The target is preprotein translocase subunit SecB, from the Terrabacteria group.

Target sequence: MKFNIVAPGIELVGATIKNLTVKNDIVDIEKDAKRSFGLTINEPYFETDDNGIFSIMNIDFEIEVEQSEKHKFIMELSLEGAFLSEGSISEKKFKQLVAVNGAAAIIGIARGKIETLTANIFNNGKIVIPFVNVIDYYKSME

Starting binder, a 90-residue minibinder and the first reference: GDEEVEIDLELIIKGADPDEGVDLNVFKMLKDILNDDDDDVDDEEKEKAKKFFKILAEGEFTLKIFMEQYLVEIDGEDTLIFEITLVIKR

The predicted pose of the binder on its target:
């Protein structure tokens, strides 16, 4: 039994932070601080060989918190996920699963990492990025 | 072809705590636009949502999501507003 199955036909084999930058001028996050979140899902790389289909997906995250002109937090994080096909899944279906379910897995991992990192940066407060729930989308496509 | 779609969304949550995580399901928001029988929904927005899902289903794209979260007081109640921009490109 494998514990890294993202969805039937796709396995997450690794997730790695490729880049992390932080500039922080905030001690305690205020309730009314303005928060901005950006994410970019870059076009995945795919490679097919005798053993199946392999993919690399990079998602870049940008987080900004502004309490005043002098009290800002800026964070950039790049997270790379690697995926393998399982069973006899077609290339077309695997690409769809990476784009949707693979991306959701990477975003979920990033959400946890960002929460932990920011909880250790601020004296009081943390940042939790909004989570994109792709389960309902997958069900509605079928 | 070269396809690109930009969609702007807004979500308003009353009585929310900005320090707690919020689960935004932007795909569900777009699906609701497609399935809305209400005449208030702009035909251009429905067409954008259809094109978004077409590109997404192909599995080869760049997707950017940008969100701004801010707290305002409306009728004496703390209210979270999310302004969301989605850009998908093939």
């Amino acid at each position: 039994m494998k514990f890294n199955i993202v969805a039937p036909g796709i396995e997450l084999v690794g997730a790695t932070i490729k880049n992390l930058t932080v500039k922080n001028d905030i001690v305690d996050i205020e309730k009314d601080a303005k928060r901005s979140f950006g994410l970019t899902i870059n076009e995945p790389y795919f490679e097919t060989d005798d053993n199946g289909i392999f993919s690399i997906m990079n998602i870049d995250f940008e987080i900004e918190v502004e309490q005043s002109e002098k009290h800002k937090f800026i964070m950039e994080l790049s997270l790379e996920g690697a995926f393998l096909s399982e069973g006899s899944i077609s290339e077309k279906k695997f690409k769809q699963l990476v784009a949707v379910n693979g991306a959701a897995a990477i975003i979920g991992i990033a959400r946890g990492k960002i929460e932990t990192l920011t909880a250790n940066i601020f004296n009081n407060g943390k940042i939790v990025i909004p989570f994109v729930n792709v389960i309902d989308y997958y069900k509605s496509m079928e | 072809g070269d396809e690109e779609v930009e969609i702007d969304l807004e979500l308003i949550i009353k009585g929310a705590d900005p320090d707690e995580g919020v689960d935004l399901n932007v795909f569900k928001m777009l699906k609701d636009i497609l399935n809305d029988d209400d005449d208030d929904v702009d035909d251009e927005e429905k067409e954008k949502a259809k094109k978004f899902f077409k590109i997404l289903a192909e599995g080869e794209f760049t997707l950017k999501i940008f969100m701004e979260q801010y707290l305002v007081e409306i009728d004496g109640e703390d209210t979270l507003i999310f302004e969301i921009t989605l850009v998908i490109k093939r």

Every structure and every effect on binding described here is computed, and none has been tested at the bench.

Relative to the reference, would P18E/F61D be expected to raise or lower binding to the target? Lower it, most likely. Both residues sit in binder loops. E18 still rests against the target's K31, as P18 did. F61 lies on the target's A99, whereas D61 has only slight contact with I41, N42 and E43. Elsewhere the binder's L56 loses V100 and A57 loses a backbone hydrogen bond to Q96. A likely reason is that a small acid cannot replace the greasy surface of a phenylalanine, though the two edits are not separated here. The reference stays as it was.

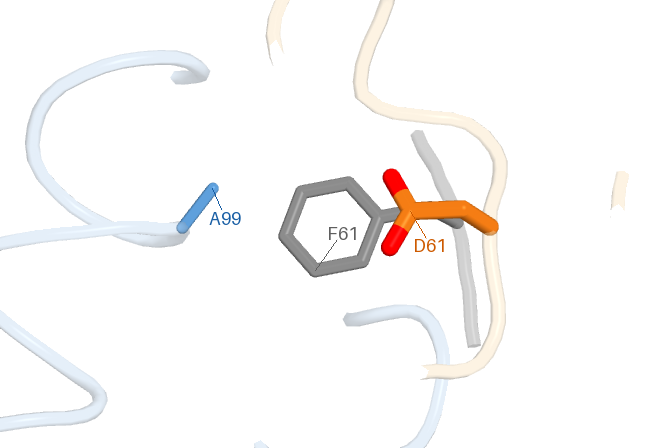
F61D, with the target's A99 in blue, the old side chain in gray and the new one in orange. Here and below, any dashes link polar atoms that lie close in one sampled model; the text follows the consensus of the predictions, so the two can differ.

How should the K31F/E68L mutant be ranked against the reference in binding the target? Far below it, by prediction. The binder's K31, on its first helix, only grazes the target's S140. E68, on the second strand, forms a salt bridge with the target's K34. With both edits in place, the model no longer settles on a believable way of docking, so there are no new contacts to interpret. Swapping E68 for leucine does remove a charge that suits K34, but this pair alone can't say which edit does the damage. The reference is kept.

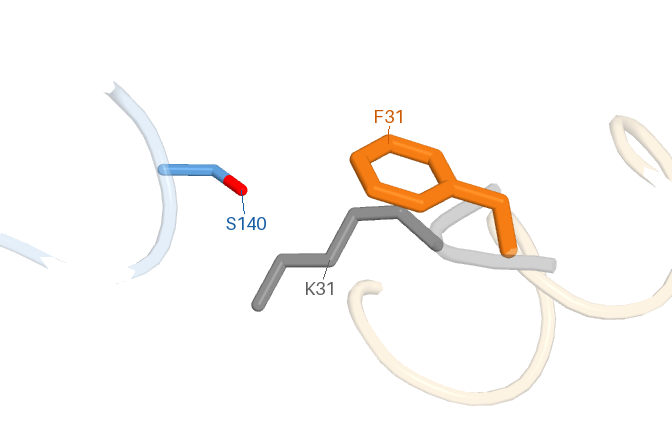
K31F, laid onto the earlier design's pose, with the target's S140.

State whether K31F/L63M is favourable or unfavourable for binding. Neither; it is predicted to be neutral. F31 now rests against the target's I135 instead of brushing S140. M63, on the second strand, keeps both the paired backbone hydrogen bonds with I41 and the side-chain contact with it. Leucine and methionine are both greasy and similar in size, which probably explains why that swap is quiet. K31F is also tolerated here, so it is hard to blame it alone for the previous collapse. Neither edit is carried forward.

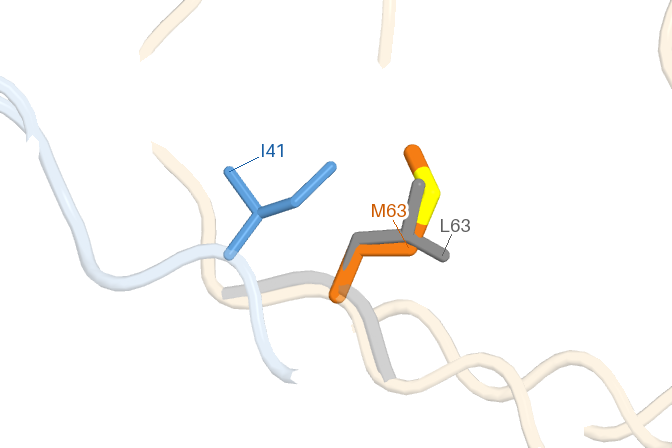
L63M, with the target's I41.

I'm worried A57R/E68Q might wreck binding. Should I be? No, the model expects binding to stay about the same. On the second helix, position 57 keeps its backbone hydrogen bond to the target's Q96, and the long arginine side chain also reaches M141. Q68 gives up the salt bridge with K34 but still lies against that lysine. A plausible reading is that a polar side chain is enough at 68, even without the charge. The reference doesn't change.

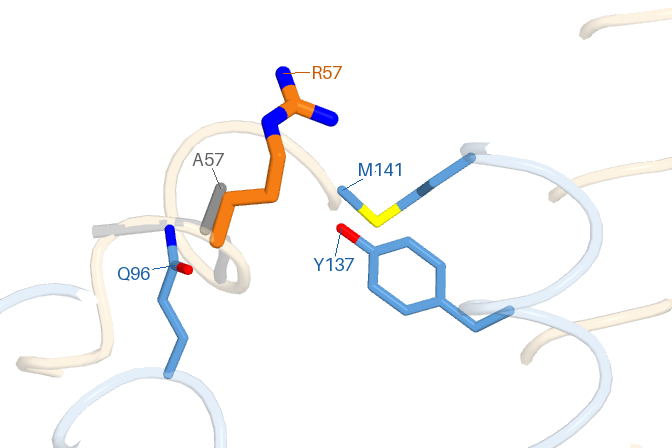
A57R, with the target's Q96, Y137 and M141.

Relative to the reference, would D23N/L24A be expected to raise or lower binding? Neither; it would likely leave binding unchanged. Both positions are in a binder loop. D23 has a salt bridge with the target's R111; N23 replaces it with a hydrogen bond to the same arginine and adds contact with V132. L24 rests on P130 and pairs its backbone with F131, while the smaller A24 pairs with P130 instead. V22 loses its backbone pairing with F131, but the binder's I65 and M67 both move onto that residue. These gains may offset the losses. The reference stays.

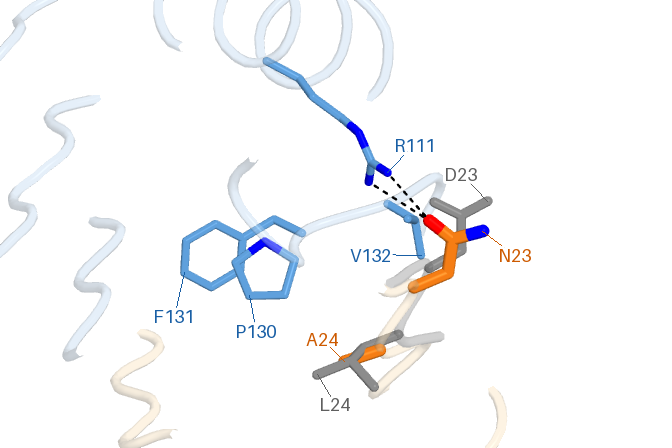
L24A and D23N, with the target's R111, P130, F131 and V132.

How should the F53Y/F66Y mutant be ranked against the reference? Level with it, by prediction. On the second helix, Y53 stays against the target's Y137 and picks up M141. On the second strand, F66 sits against S36, while Y66 has only light contact with F37 and G38. Tyrosine keeps the aromatic ring and adds one polar group, so a mild result is reasonable. The reference is unchanged.

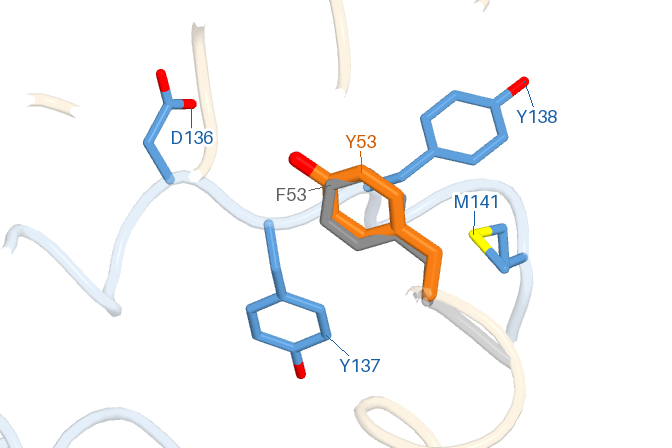
F53Y, with the target's D136, Y137, Y138 and M141.

State whether D19E/L56E is favourable or unfavourable for binding. Neither; the prediction is neutral. D19, in a loop, has a salt bridge with the target's R35. The longer E19 loses it and rests against G125. On the second helix, L56 covers V100 and Y137, while E56 lies against I135. F27 gains contact with D136, and I65 trades L39 for V132. Putting an acid in place of a greasy leucine looks risky, and the contacts don't really explain why it costs nothing here. Neither edit is kept.

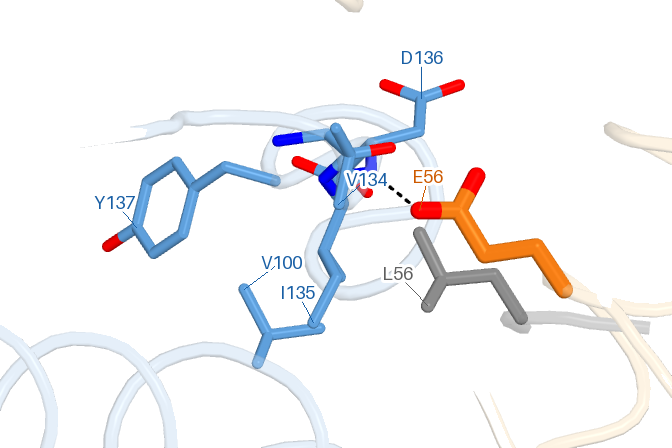
L56E, with the target's V100, V134, I135, D136 and Y137.

I'm worried E60H/Q69W might wreck binding. Should I be? Yes, binding is predicted to worsen. In its loop, E60 has a salt bridge with the target's K95 but sits close to the like-charged E43. H60 hydrogen-bonds to E43 and gives up K95. On the second strand, W69 keeps the backbone pairing with R35 and spreads over R35, S36, F37, I127 and P130. L56 loses Y137, and A57 loses its backbone hydrogen bond to Q96. The mutant gains a good deal of contact and still ranks lower, so the contact list doesn't explain the result. The reference stays.

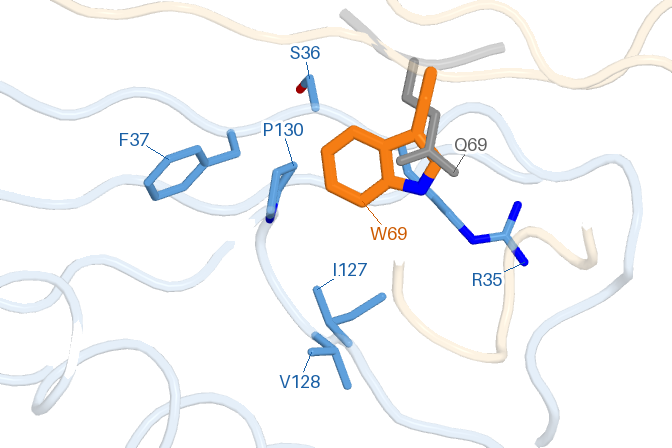
Q69W, with the target's R35, S36, F37, I127, V128 and P130.

Relative to the reference, would K64I/F82Y be expected to raise or lower binding? Neither; little change is predicted. On the second strand, I64 rests against the target's T40 just as K64 did. On the third strand, both F82 and Y82 make only a glancing contact with P130. Since neither position changes its neighbours, a flat result is what the contacts suggest. The reference is kept.

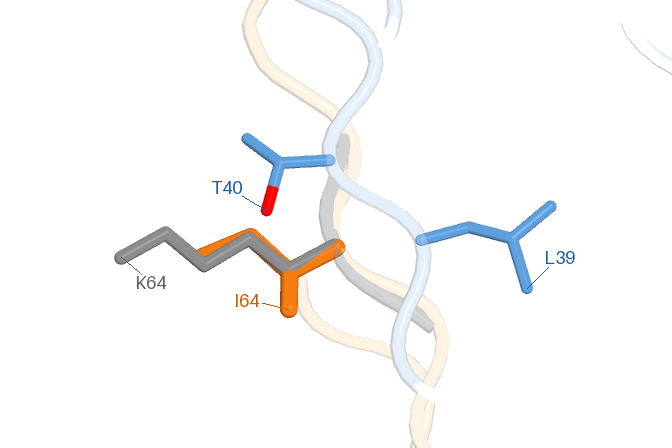
K64I, with the target's L39 and T40.

How should the L56Y/G59F mutant be ranked against the reference? Above it, by prediction. Y56 keeps the target's V100 but gives up Y137. G59, in the loop after the second helix, has no side chain to offer and only skims P44, F46, K95 and A99. F59 settles against Q96, A99 and Y138. I65 also gains V132, while A57 loses its backbone hydrogen bond to Q96. The likeliest reason is the new aromatic surface over the target's helices, though the model doesn't test the two edits apart. Both are carried forward, so the reference now has Y56 and F59.

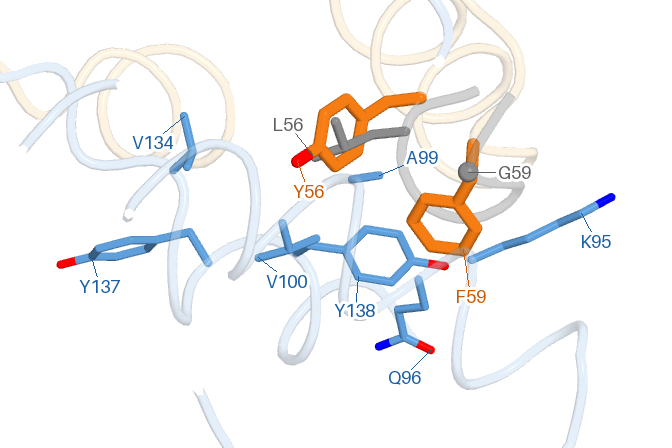
L56Y and G59F, with the target's K95, Q96, A99, V100, V134, Y137 and Y138.

State whether F61E/Y70P is favourable or unfavourable for binding. Strongly unfavourable, by prediction. In the reference, F61 pairs its backbone with the target's E43, and Y70, on the second strand, lies against K34. The mutant has no docked arrangement the model trusts, so its contacts can't be read. Proline fits poorly inside a strand, which may be part of the problem, but E61 arrives at the same time and could matter as much. The reference stays.

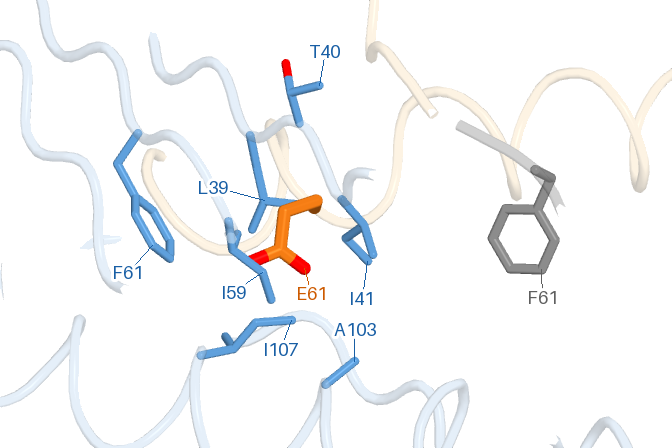
F61E in the binder, laid onto the earlier design's pose, with target residues including L39, T40 and I41.

I'm worried Y56E/L63I might wreck binding. Should I be? Yes, binding is predicted to worsen by a large margin. E56 leaves the target's V100, lies against I135 and hydrogen-bonds to the backbone of D136. I63 keeps its backbone pairing with I41, but its side chain shifts to I135. E60 loses its salt bridge with K95 and gains contact with E43, and I65 loses V132. Losing the aromatic ring at 56 may hurt, yet glutamate there was harmless in the earlier L56E pair, and much of the interface is still in place. The contacts don't account for so large a drop. Nothing is carried forward.

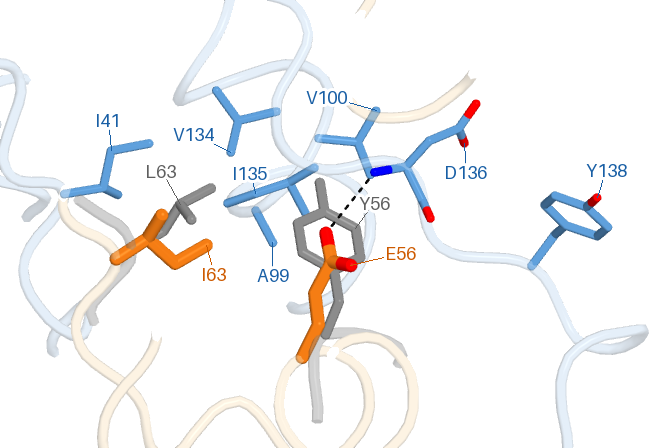
L63I and Y56E, with the target's I41, A99, V100, V134, I135, D136 and Y138.

Relative to the reference, would E45K/F66W be expected to raise or lower binding? Neither; it would likely leave binding about where it is. Position 45, on the second helix, has no lasting contact with the target before or after. W66 keeps S36 and spreads over F37, G38, E62 and E64. Y56 moves from V100 to A99, where its side chain also hydrogen-bonds to the backbone, and F59 gains K95, while E60 loses its salt bridge with K95. More contact from the larger ring doesn't translate into a better prediction. The reference is unchanged.

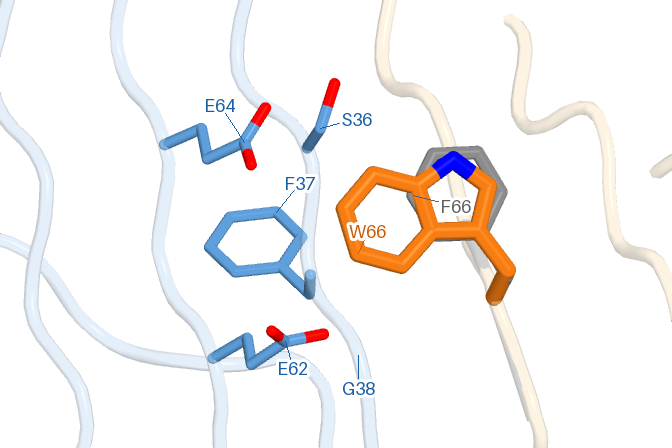
F66W, with the target's S36, F37, G38, E62 and E64.

How should the F27Y/Y56F mutant be ranked against the reference? Level with it, by prediction. On the first helix, F27 lies against the target's V134 and Y137. Y27 keeps V134, trades Y137 for I135 and D136, and pairs its backbone with N133. F56 keeps V100 and adds V134 and I135. Both edits preserve an aromatic ring, which is probably what these two places need most. The reference stays.

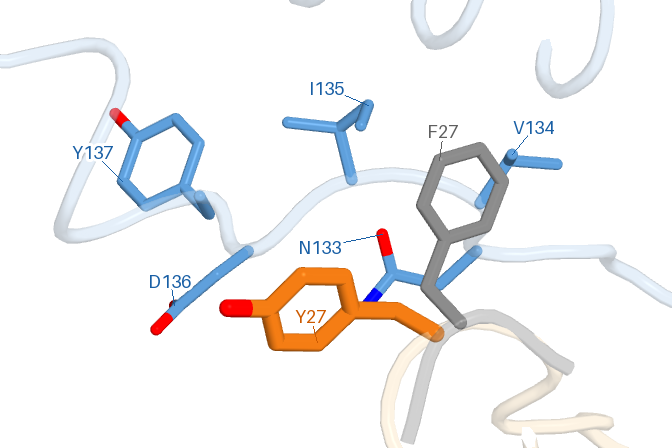
F27Y, with the target's N133, V134, I135, D136 and Y137.

State whether E20R/E68L is favourable or unfavourable for binding. Strongly unfavourable, by prediction. E20, in a loop, only skims the target's V128, while E68 has its salt bridge with K34. Once again the model finds no docking it can stand behind. E68L has now been present in two collapses with different partners, whereas E68Q was tolerated. That points, without proving it, to a greasy side chain being a poor match for the charged K34. The reference is kept.

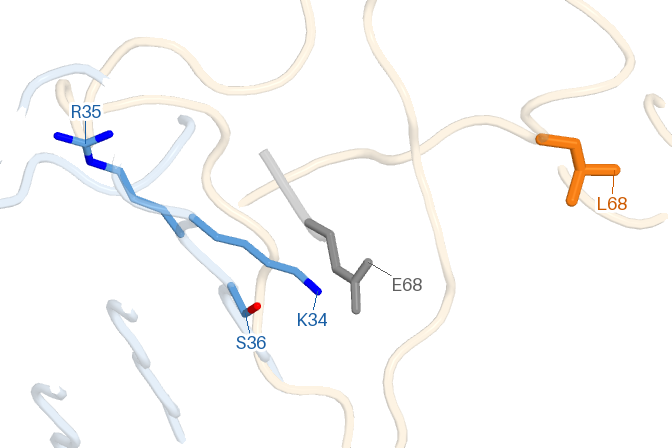
E68L, laid onto the earlier design's pose, with the target's K34, R35 and S36.

I'm worried K31R/Y70E might wreck binding. Should I be? No, the model expects it to improve binding. The binder's K31 hydrogen-bonds to the target's S140. R31 keeps that bond, adds a salt bridge with D136 and a hydrogen bond to its backbone, and touches K139. N25 and F27 also gain D136, and F53 gains S140. Y70 gives up its contact with K34, and E70 is only lightly in touch with it. D23 loses its salt bridge with R111, and Y56 loses V100. The new pairing of arginine with an acid is the likeliest help, though Y70E can't be ruled out. Both edits are carried forward, joining Y56 and F59 in the reference.

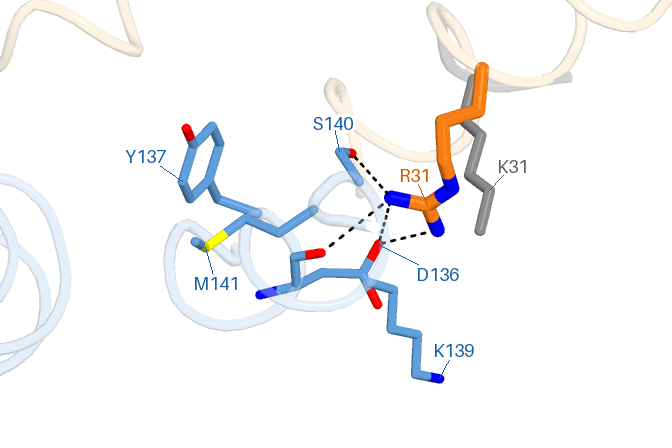
K31R, with the target's D136, Y137, K139, S140 and M141.

Relative to the reference, would G21D/V26I be expected to raise or lower binding? Neither; it would likely leave binding unchanged. G21, in a loop, skims the target's R111, V128 and I129, and D21 forms a salt bridge with R111. Position 26, on the first helix, has no steady target contact either way. L24 gains V132 as M67 loses it. The added salt bridge looks attractive, but the prediction gives it no visible credit. The reference stays.

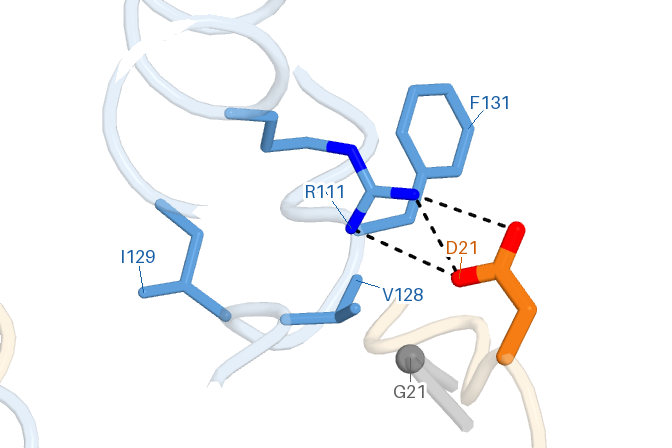
G21D, with the target's R111, V128, I129 and F131.

How should the L34A/K89R mutant be ranked against the reference? Level with it, by prediction. Position 34 is on the first helix and 89 on the third strand, and neither has a steady contact with the target. Nearby details do shift: P18 gains a backbone hydrogen bond to R35 and D23 gains F131, while N25 loses D136 and R31 loses its salt bridge with D136. Edits this far from the target plausibly matter little, and the loss of that salt bridge shows how loosely single contacts follow the ranking. The reference is unchanged.

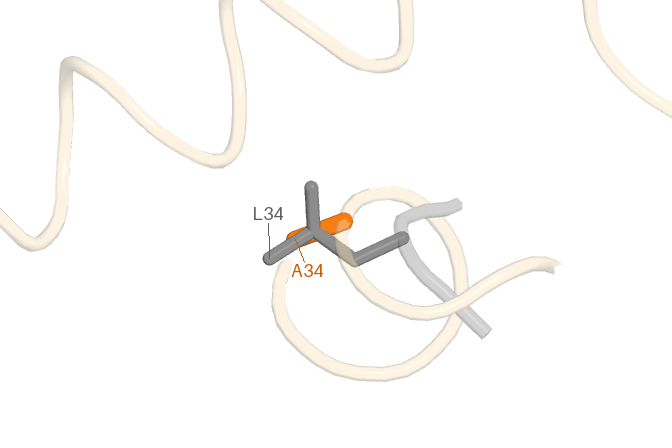
L34A, which has no target residue close enough to draw.

State whether G21D/F66W is favourable or unfavourable for binding. Unfavourable, by prediction. D21 again forms a salt bridge with the target's R111, and W66 again spreads over S36, F37, G38, E62 and E64. Y56 gains A99. Against that, L24 loses its backbone pairing with N133, N25 loses D136, and R31 loses its hydrogen bond to the backbone of D136. Each edit looked neutral with a different partner, F66W in an earlier reference, so the contacts offer no firm reason for the drop. The reference stays as it was.

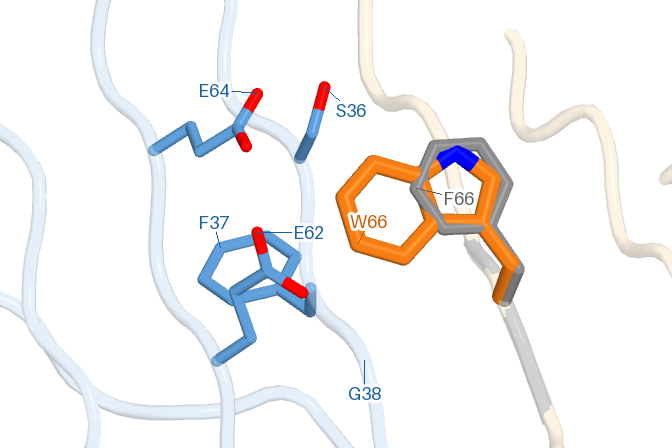
F66W, with the target's S36, F37, G38, E62 and E64.

The best design overall is therefore the start plus K31R/L56Y/G59F/Y70E, and it is predicted to bind better than the start.

Final binder: GDEEVEIDLELIIKGADPDEGVDLNVFKMLRDILNDDDDDVDDEEKEKAKKFFKIYAEFEFTLKIFMEQELVEIDGEDTLIFEITLVIKR

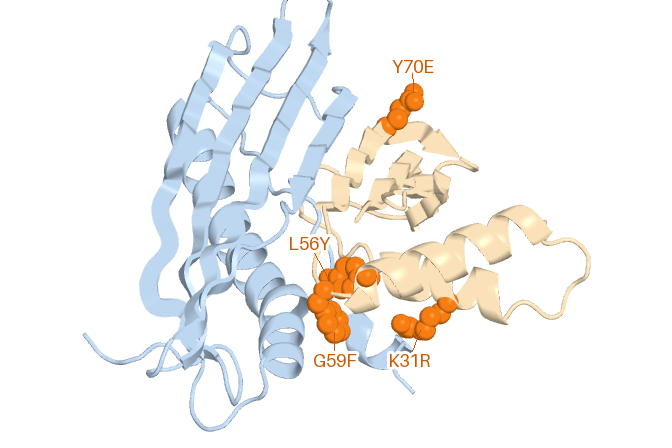
The whole final complex, target in pale blue and binder in pale orange, with the side chains that differ from the start as orange spheres.

What does this target want from a binder? The predictions favor a second strand that pairs along the target's edge, with the backbones of L63, I65, M67 and Q69 meeting I41, L39, F37 and R35. At 63, methionine does as well as leucine; isoleucine appears only in a mutant that fails badly, beside Y56E.

Over the target's helices, the predictions favor aromatic rings. Phenylalanine or tyrosine serves at 27, 53 and 56, and F59 arrives with one of the two improvements. Keep F61 as well: both acids tried there come with losses, though never alone.

Charge should answer charge. The target shows K31, K34, R35, K95 and R111 to the binder, and the final design meets several of them with D19, E60 and D78. Near D136 and S140, arginine at 31 is the favored choice, while phenylalanine there was merely tolerated in one pair. At 68, keep a polar side chain: glutamate and glutamine hold up, and leucine is present in two collapses. At 70, glutamate is acceptable beside K31R, while proline is a suspect in another collapse.

Two cautions remain. Extra contact isn't a promise of better binding, since tryptophan at 66 never helps and at 69 comes with a loss. And because the edits came in pairs, most of these lessons are best treated as leads to test one residue at a time.